Engineer: How does a nanobody grip a helix whose surface is largely alanine, with charged loops on either side? That is the problem at this site on an NADPH-dependent FMN reductase from Pseudomonadota.

The target sequence: MDLAALDDIPLYNADLDGDSPPASVAQLKAAIAGADGLVICSPEYNYGIPGVLKNAIDWASRPGFASPLKGKPALIMTASPGTAGGVRAQAQIRDALAATLARPLVRQHIAIAGVASRMQDGRLTDAPTLDFIRAGLADLIEEIRWLRTARPQQA

The starting nanobody: QVQLQESGGGLEQAGDSLRLSCAASGLTLSTRGNGWFRQAPGKEREFVAYITRNNRFTYYTNSVKGRFTISRDNAKNTVYLQMNSLKPEDTAVYYCARYKGYTFSEDPSDIDYWGQGTQVTVSS

Co-folded model of the target and the binder:
Amino acid sequence: MDLAALDDIPLYNADLDGDSPPASVAQLKAAIAGADGLVICSPEYNYGIPGVLKNAIDWASRPGFASPLKGKPALIMTASPGTAGGVRAQAQIRDALAATLARPLVRQHIAIAGVASRMQDGRLTDAPTLDFIRAGLADLIEEIRWLRTARPQQA
Amino acid sequence: QVQLQESGGGLEQAGDSLRLSCAASGLTLSTRGNGWFRQAPGKEREFVAYITRNNRFTYYTNSVKGRFTISRDNAKNTVYLQMNSLKPEDTAVYYCARYKGYTFSEDPSDIDYWGQGTQVTVSS
């Protein structure tokens, strides 16, 4: 599993979206293109996703309808300190991914309420929450395997 | 024991073409990204080209874009660099590289295996 840093990706600008995109954008696209599937972890801020995540999706969705996101299976996890667990961020991510022709997993949403009480030393420690996340990851792996048998040819 | 072995280097004239090969043993190249770096005398080792583990994405440094093509033949466990329209500025030792991670990087510290290098010399 490879982690993608989003903080050094410049704001999307069509003037930068050409033959020589910023290096951080090329790195993000290469990571997505080379991956079998994505795990998107997001808090919910102001009823939505952080600007850095939306910005990464905007860049990764280029070129339109032929981007590295096209056909990519994705597991979405959200969290909030409140009782809802980021259900609005869930909706935003799913809409954005649908527009990019990605394949967000159809399953019970991983929306973690009260996330602060489930953490210790910056790590998620709640065993039922970890078991639920592991089930989501297993579903992602199964979806990846299924897609390989359904479309075996490579670009 | 892991080995990356480059071949195909040599002396060429400006405008000529050359194909470098890098055969791997002890690992499967398609499990990570692969790249080519080069080092001119007195300079730092610099990124040239990258290919993803699944051949779906390639990336090139600006000075070689449109002239060089990276590819990988999984059956032969070999990565290639096709070098067209060679320039004297392309003179360097060329190293094939296997990345630690799953994405492109121009930083040599992100490489876990290097080849021994092959010399390419381009005269004007």

Analyst: Alanine offers little side chain to hold, but leaves the backbone accessible. All structures and binding outcomes here are computational predictions, not measurements. Numbering runs sequentially along each chain, without an antibody scheme, and the reference is the best design so far.

Engineer: Is F57Y better, worse or the same as the starting reference?

Analyst: About the same, by prediction. In the binder's CDR2, either ring rests on target Lys29, Ala30 and Ala33, and the hydroxyl finds no partner. The reference stays.

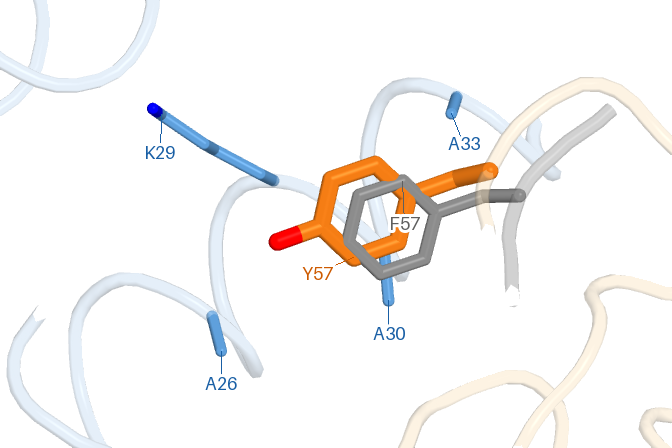
F57Y beside Ala26, Lys29, Ala30 and Ala33, with the old side chain gray, the new one orange and target residues blue. The close-ups each come from a single predicted structure, whose polar contacts are dashed; some don't hold up in repeat predictions, and the text doesn't count them.

Engineer: What does T52S+F104P do to the interaction?

Analyst: It loosens it greatly in the model, leaving no reliable pose. In the reference, CDR2's Thr52 touches target Ala30, while CDR3's Phe104 covers Ala26 and Gln27 and hydrogen-bonds to Gln27 through its backbone. Serine drops a methyl and proline lacks both aromatic ring and backbone NH, so either could be responsible.

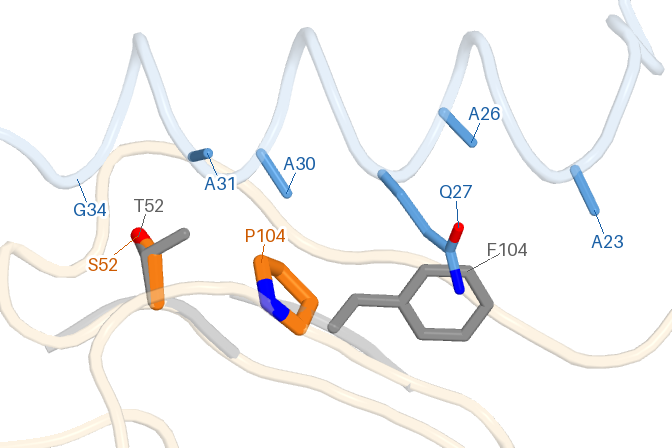
T52S+F104P overlaid on the reference pose, near Ala26, Gln27 and Ala30.

Engineer: Does T103S enhance binding?

Analyst: No, predicted binding is sharply diminished, with no dependable placement. CDR3's Thr103 hydrogen-bonds to the target backbone at Gln27 and Ala31 and nestles against Ala31. Serine keeps the hydroxyl, so the missing methyl probably supplies packing or orients that group.

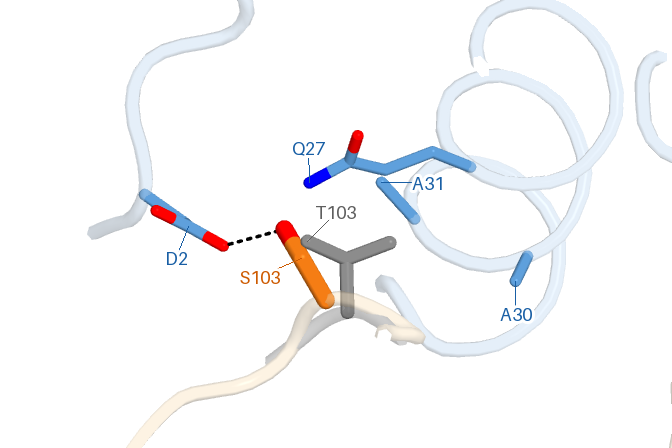
T103S near target Gln27 and Ala31.

Engineer: Does S105T make the binder less sticky?

Analyst: No, it is predicted to be stickier, and becomes the reference. Either residue at this CDR3 position only grazes target Gln27. Binder Phe104 gains contact with Ala30, while Thr103 loses its bond to Ala31. The branched side chain may subtly reposition the loop.

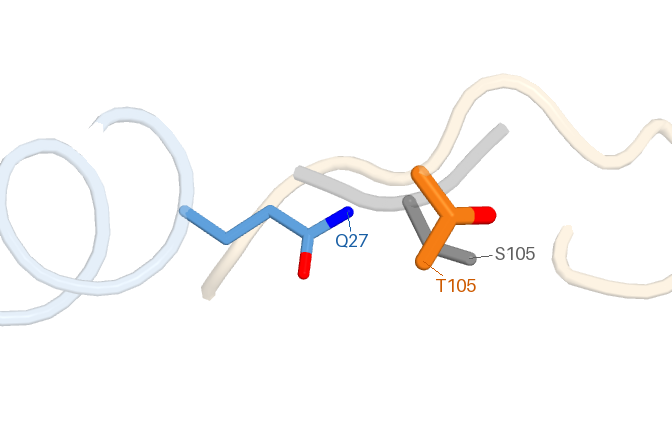
S105T beside target Gln27.

Engineer: Is R53E+Y102A better, worse or the same?

Analyst: Far worse computationally, with no convincing pose. CDR2's Arg53 forms a salt bridge with target Asp36 and a hydrogen bond to the Gly34 backbone, despite lying near target Arg148. Glutamate could repel Asp36, and alanine removes the CDR3 ring that leans on Asp2. Their effects cannot be separated.

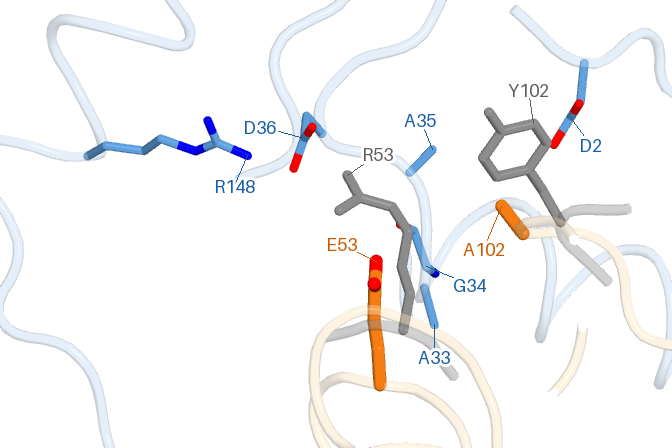
R53E+Y102A near target Asp2, Gly34, Asp36 and Arg148.

Engineer: Say what Y102V does to the interaction.

Analyst: It loosens it severely, and the predicted pose becomes uncertain. Valine is short and branches beside the backbone, so it may not reach target Asp2 as tyrosine does.

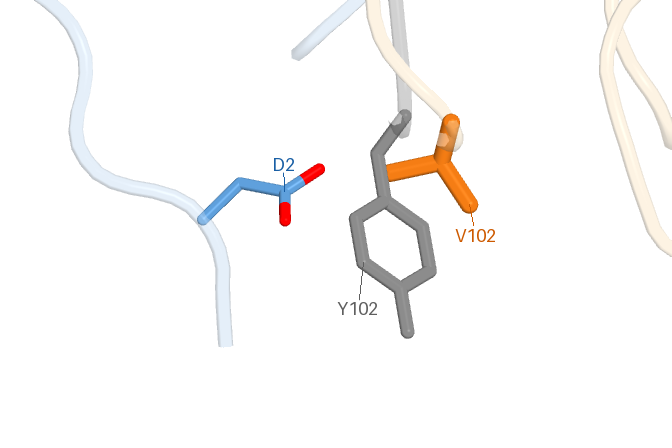
Y102V beside target Asp2.

Engineer: Is binding enhanced by F57Y+Y102M?

Analyst: Yes, enhanced in the prediction, and both mutations enter the reference. Binder Tyr57 keeps phenylalanine's contacts. Met102 still lies against target Asp2 and adds a hydrogen bond to it from its own backbone. Since F57Y alone was neutral earlier, flexible methionine is the likelier contributor, though it is never tested alone.

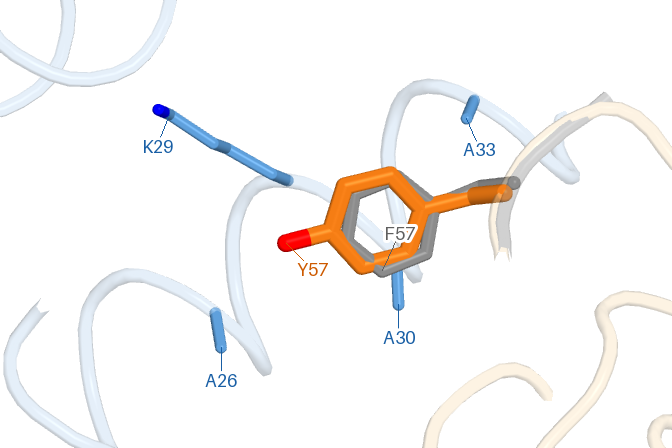
The F57Y mutation near target Ala26, Lys29, Ala30 and Ala33.

Engineer: With T103I, is the binder less sticky?

Analyst: Yes, much less in the model, which finds no secure pose. Isoleucine keeps the branching but adds bulk and lacks a hydroxyl for the target's Gln27 backbone. Taken with serine, this suggests the position needs both of threonine's groups.

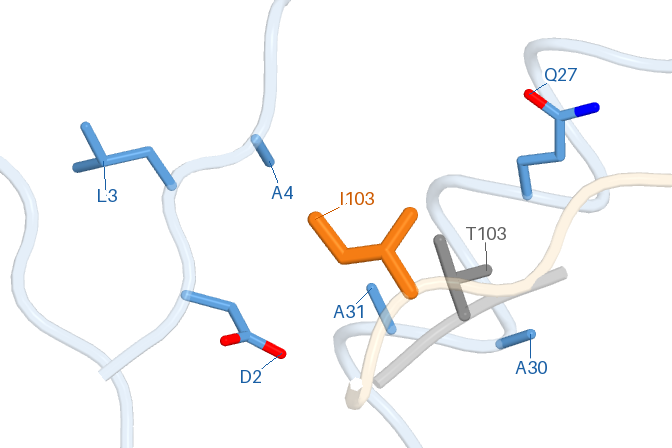
T103I near target Gln27, Ala30 and Ala31.

Engineer: How does T103D+F104N compare with the reference?

Analyst: It is predicted to be far worse, without a credible pose. Aspartate cannot ordinarily donate a hydrogen bond to a backbone carbonyl, and asparagine gives up the ring covering target Ala26, Gln27 and Ala30. Either loss might suffice.

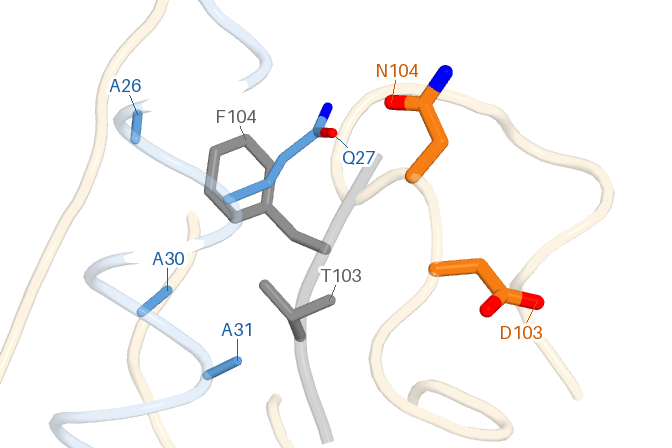
T103D+F104N overlaid on the reference pose, near Ala26, Gln27, Ala30 and Ala31.

Engineer: What does N54I do to the interaction?

Analyst: It loosens the modelled interaction so much that the pose is unreliable. CDR2's Asn54 hydrogen-bonds to the backbone of target Ala33 and touches Gly34. Isoleucine's side chain cannot make that bond, which probably matters here.

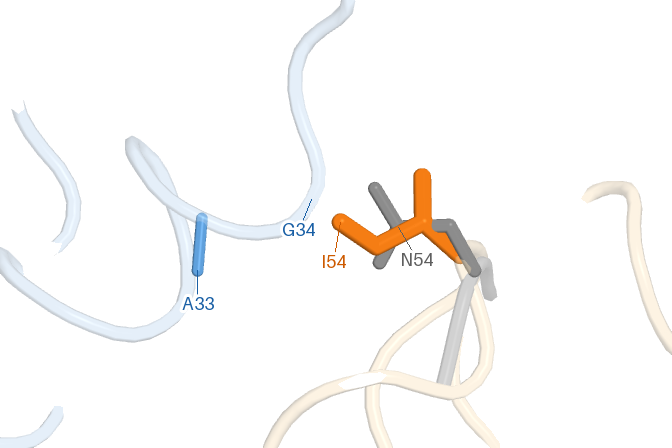
N54I overlaid on the reference pose, beside Ala33 and Gly34.

Engineer: Does Y59N enhance binding?

Analyst: No, expected binding falls steeply, and no clear pose emerges. CDR2's Tyr59 lies against target Ala26. A smaller, polar amide is presumably poor cover for that methyl group.

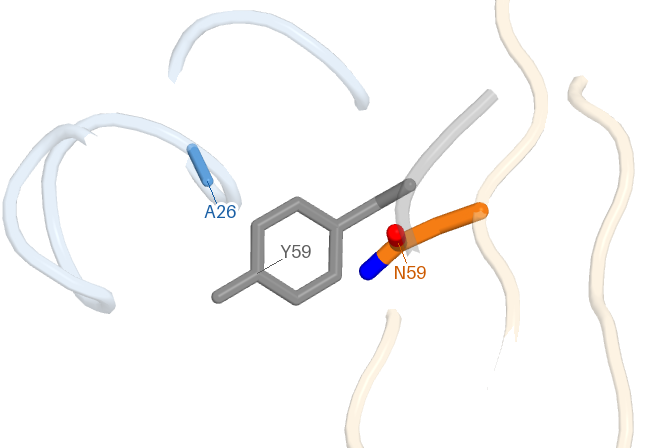
Y59N beside target Ala26.

Engineer: Does F104W leave the binder less sticky?

Analyst: Yes, far less by prediction, with its placement in doubt. Tryptophan remains aromatic, but may be too large for phenylalanine's place over target Ala26, Gln27 and Ala30.

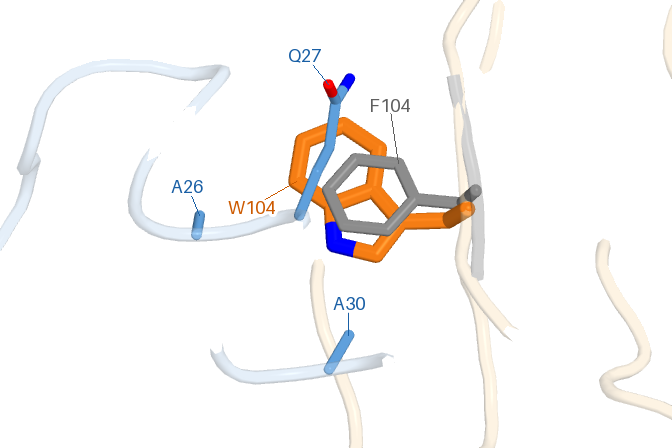
F104W near target Ala26, Gln27 and Ala30.

Engineer: Is M102N better, worse or the same?

Analyst: Much worse in the model, with no trustworthy pose. Asparagine has the same backbone to offer target Asp2, so the side chain seems to matter. Tyrosine and methionine both have a reach and nonpolar surface that asparagine and valine cannot match.

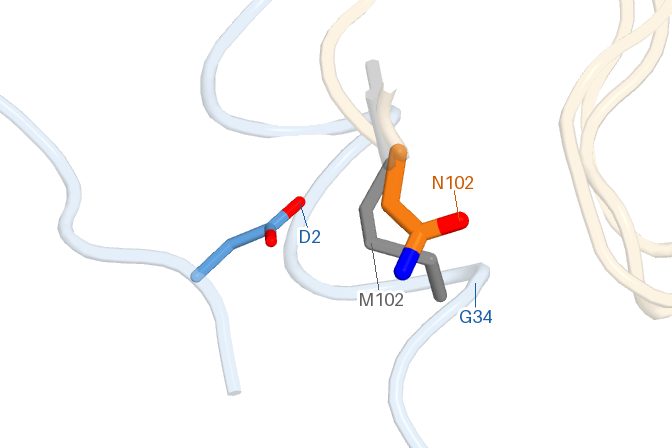
M102N overlaid on the reference pose, near Asp2 and Gly34.

Engineer: Say what F104M does to the interaction.

Analyst: It loosens the predicted interaction, though a pose survives. Methionine keeps target Ala26 and Gln27 but misses Ala30. Binder Tyr57 picks up Ala26, while Asn54 loses Gly34 and Thr103 loses its bond to the Gln27 backbone. Phenylalanine's flat ring may help seat its neighbors.

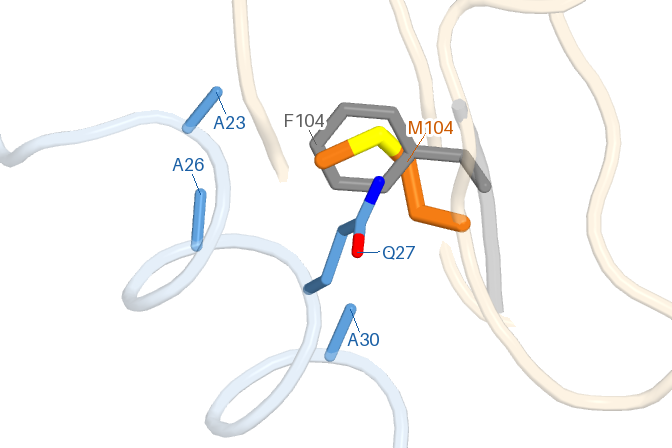
F104M near target Ala26, Gln27 and Ala30.

Engineer: Is binding enhanced by Y57V?

Analyst: No, computed binding is greatly diminished, and the pose is unresolved. Valine is probably too short to span target Lys29, Ala30 and Ala33 as the ring does.

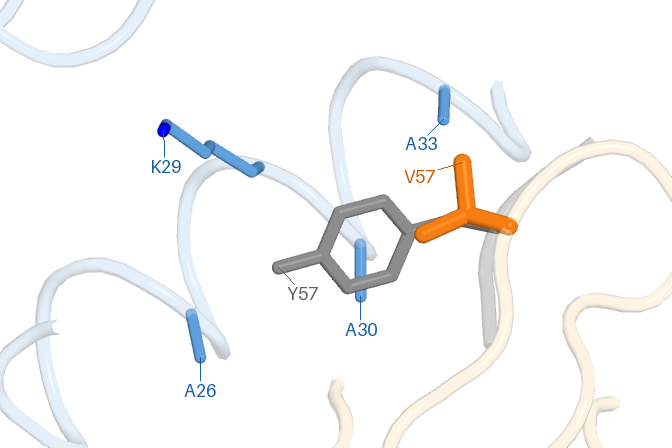
Y57V overlaid on the reference pose, near Lys29, Ala30 and Ala33.

Engineer: Is the Y57W candidate less sticky?

Analyst: Yes, it is predicted to be far less sticky, again without a firm pose. Phenylalanine and tyrosine both fit this stretch of target helix, so tryptophan's double ring may crowd it.

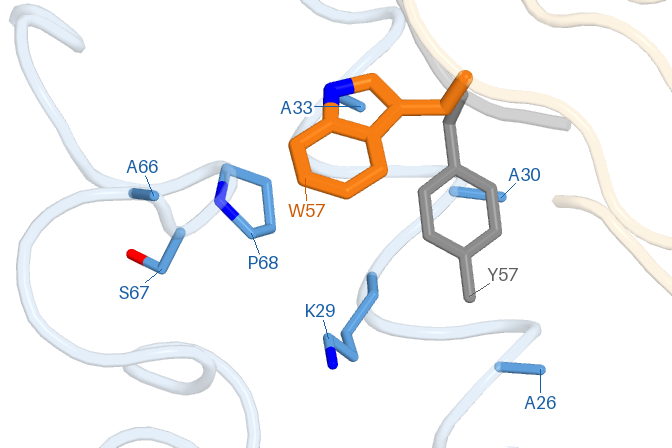
Y57W near target Lys29, Ala30, Ala33 and Pro68.

Engineer: Is N55G better, worse or the same?

Analyst: Better in the prediction, so it joins the reference. Neither residue at this CDR2 position makes lasting target contact. Binder Tyr57 gains Ala26 while Asn54 loses Gly34, which does not explain the improvement. Glycine may ease the loop's turn.

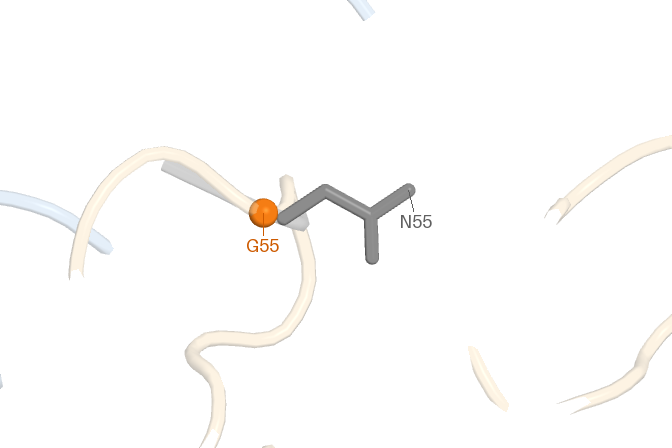
N55G, with no target residue close enough to be drawn.

Engineer: What does G101K do to the interaction?

Analyst: Nothing notable; the predicted interaction holds. Like glycine, lysine at this CDR3 position just brushes target Asp2, forming no salt bridge. Binder Arg56 is no longer near the like-charged target Lys72, but no clear benefit follows, and the reference stays.

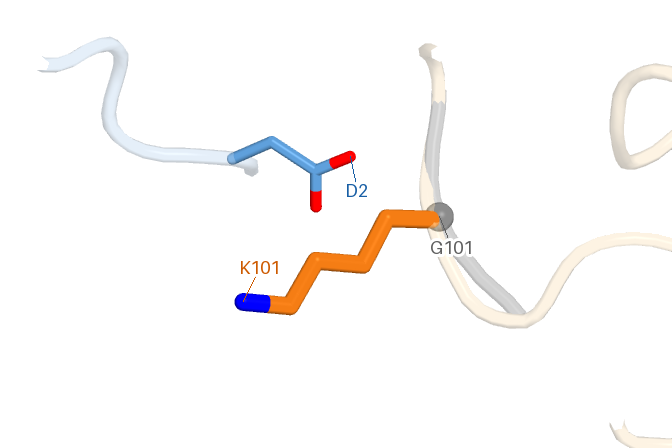
G101K beside target Asp2.

Engineer: Which design is best overall?

Analyst: The one carrying N55G+F57Y+Y102M+S105T. It is predicted to bind far better than the start, with a confidently modelled interface.

Its sequence: QVQLQESGGGLEQAGDSLRLSCAASGLTLSTRGNGWFRQAPGKEREFVAYITRNGRYTYYTNSVKGRFTISRDNAKNTVYLQMNSLKPEDTAVYYCARYKGMTFTEDPSDIDYWGQGTQVTVSS

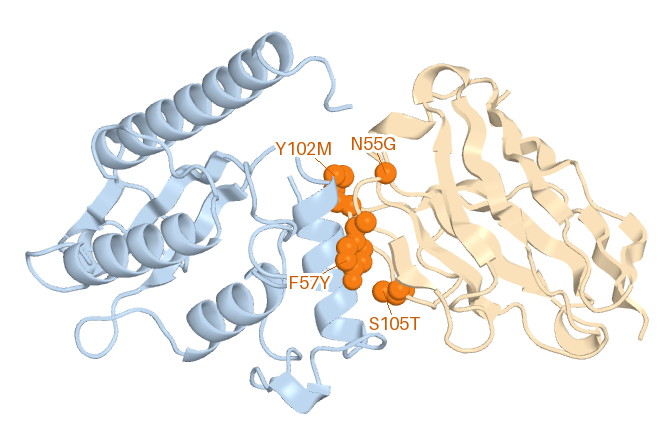
The final complex, with the target pale blue, the binder pale orange and side chains that differ from the start as orange spheres.

Engineer: What does this target want from a binder?

Analyst: The predictions favor closely fitted rings over the helix: binder Phe104, Tyr59, and tyrosine or phenylalanine at 57, together covering target Ala26 to Ala33. They also favor hydrogen bonds to the target backbone, from Thr103 to Gln27 and Asn54 to Ala33. Binder Arg53 pairs with target Asp36 and Thr52 touches Ala30, although neither is varied alone.

Position 102 appears to need a long, largely nonpolar side chain against target Asp2, with methionine in the best design. At the margins, binder Gly55 and Thr105 are favored, probably through loop shape. The changes to avoid, by these predictions, are tryptophan at 57 or 104, methionine at 104, short side chains at 57, 59 or 102, isoleucine at 54, and even the modest swap of Thr103 for serine or isoleucine.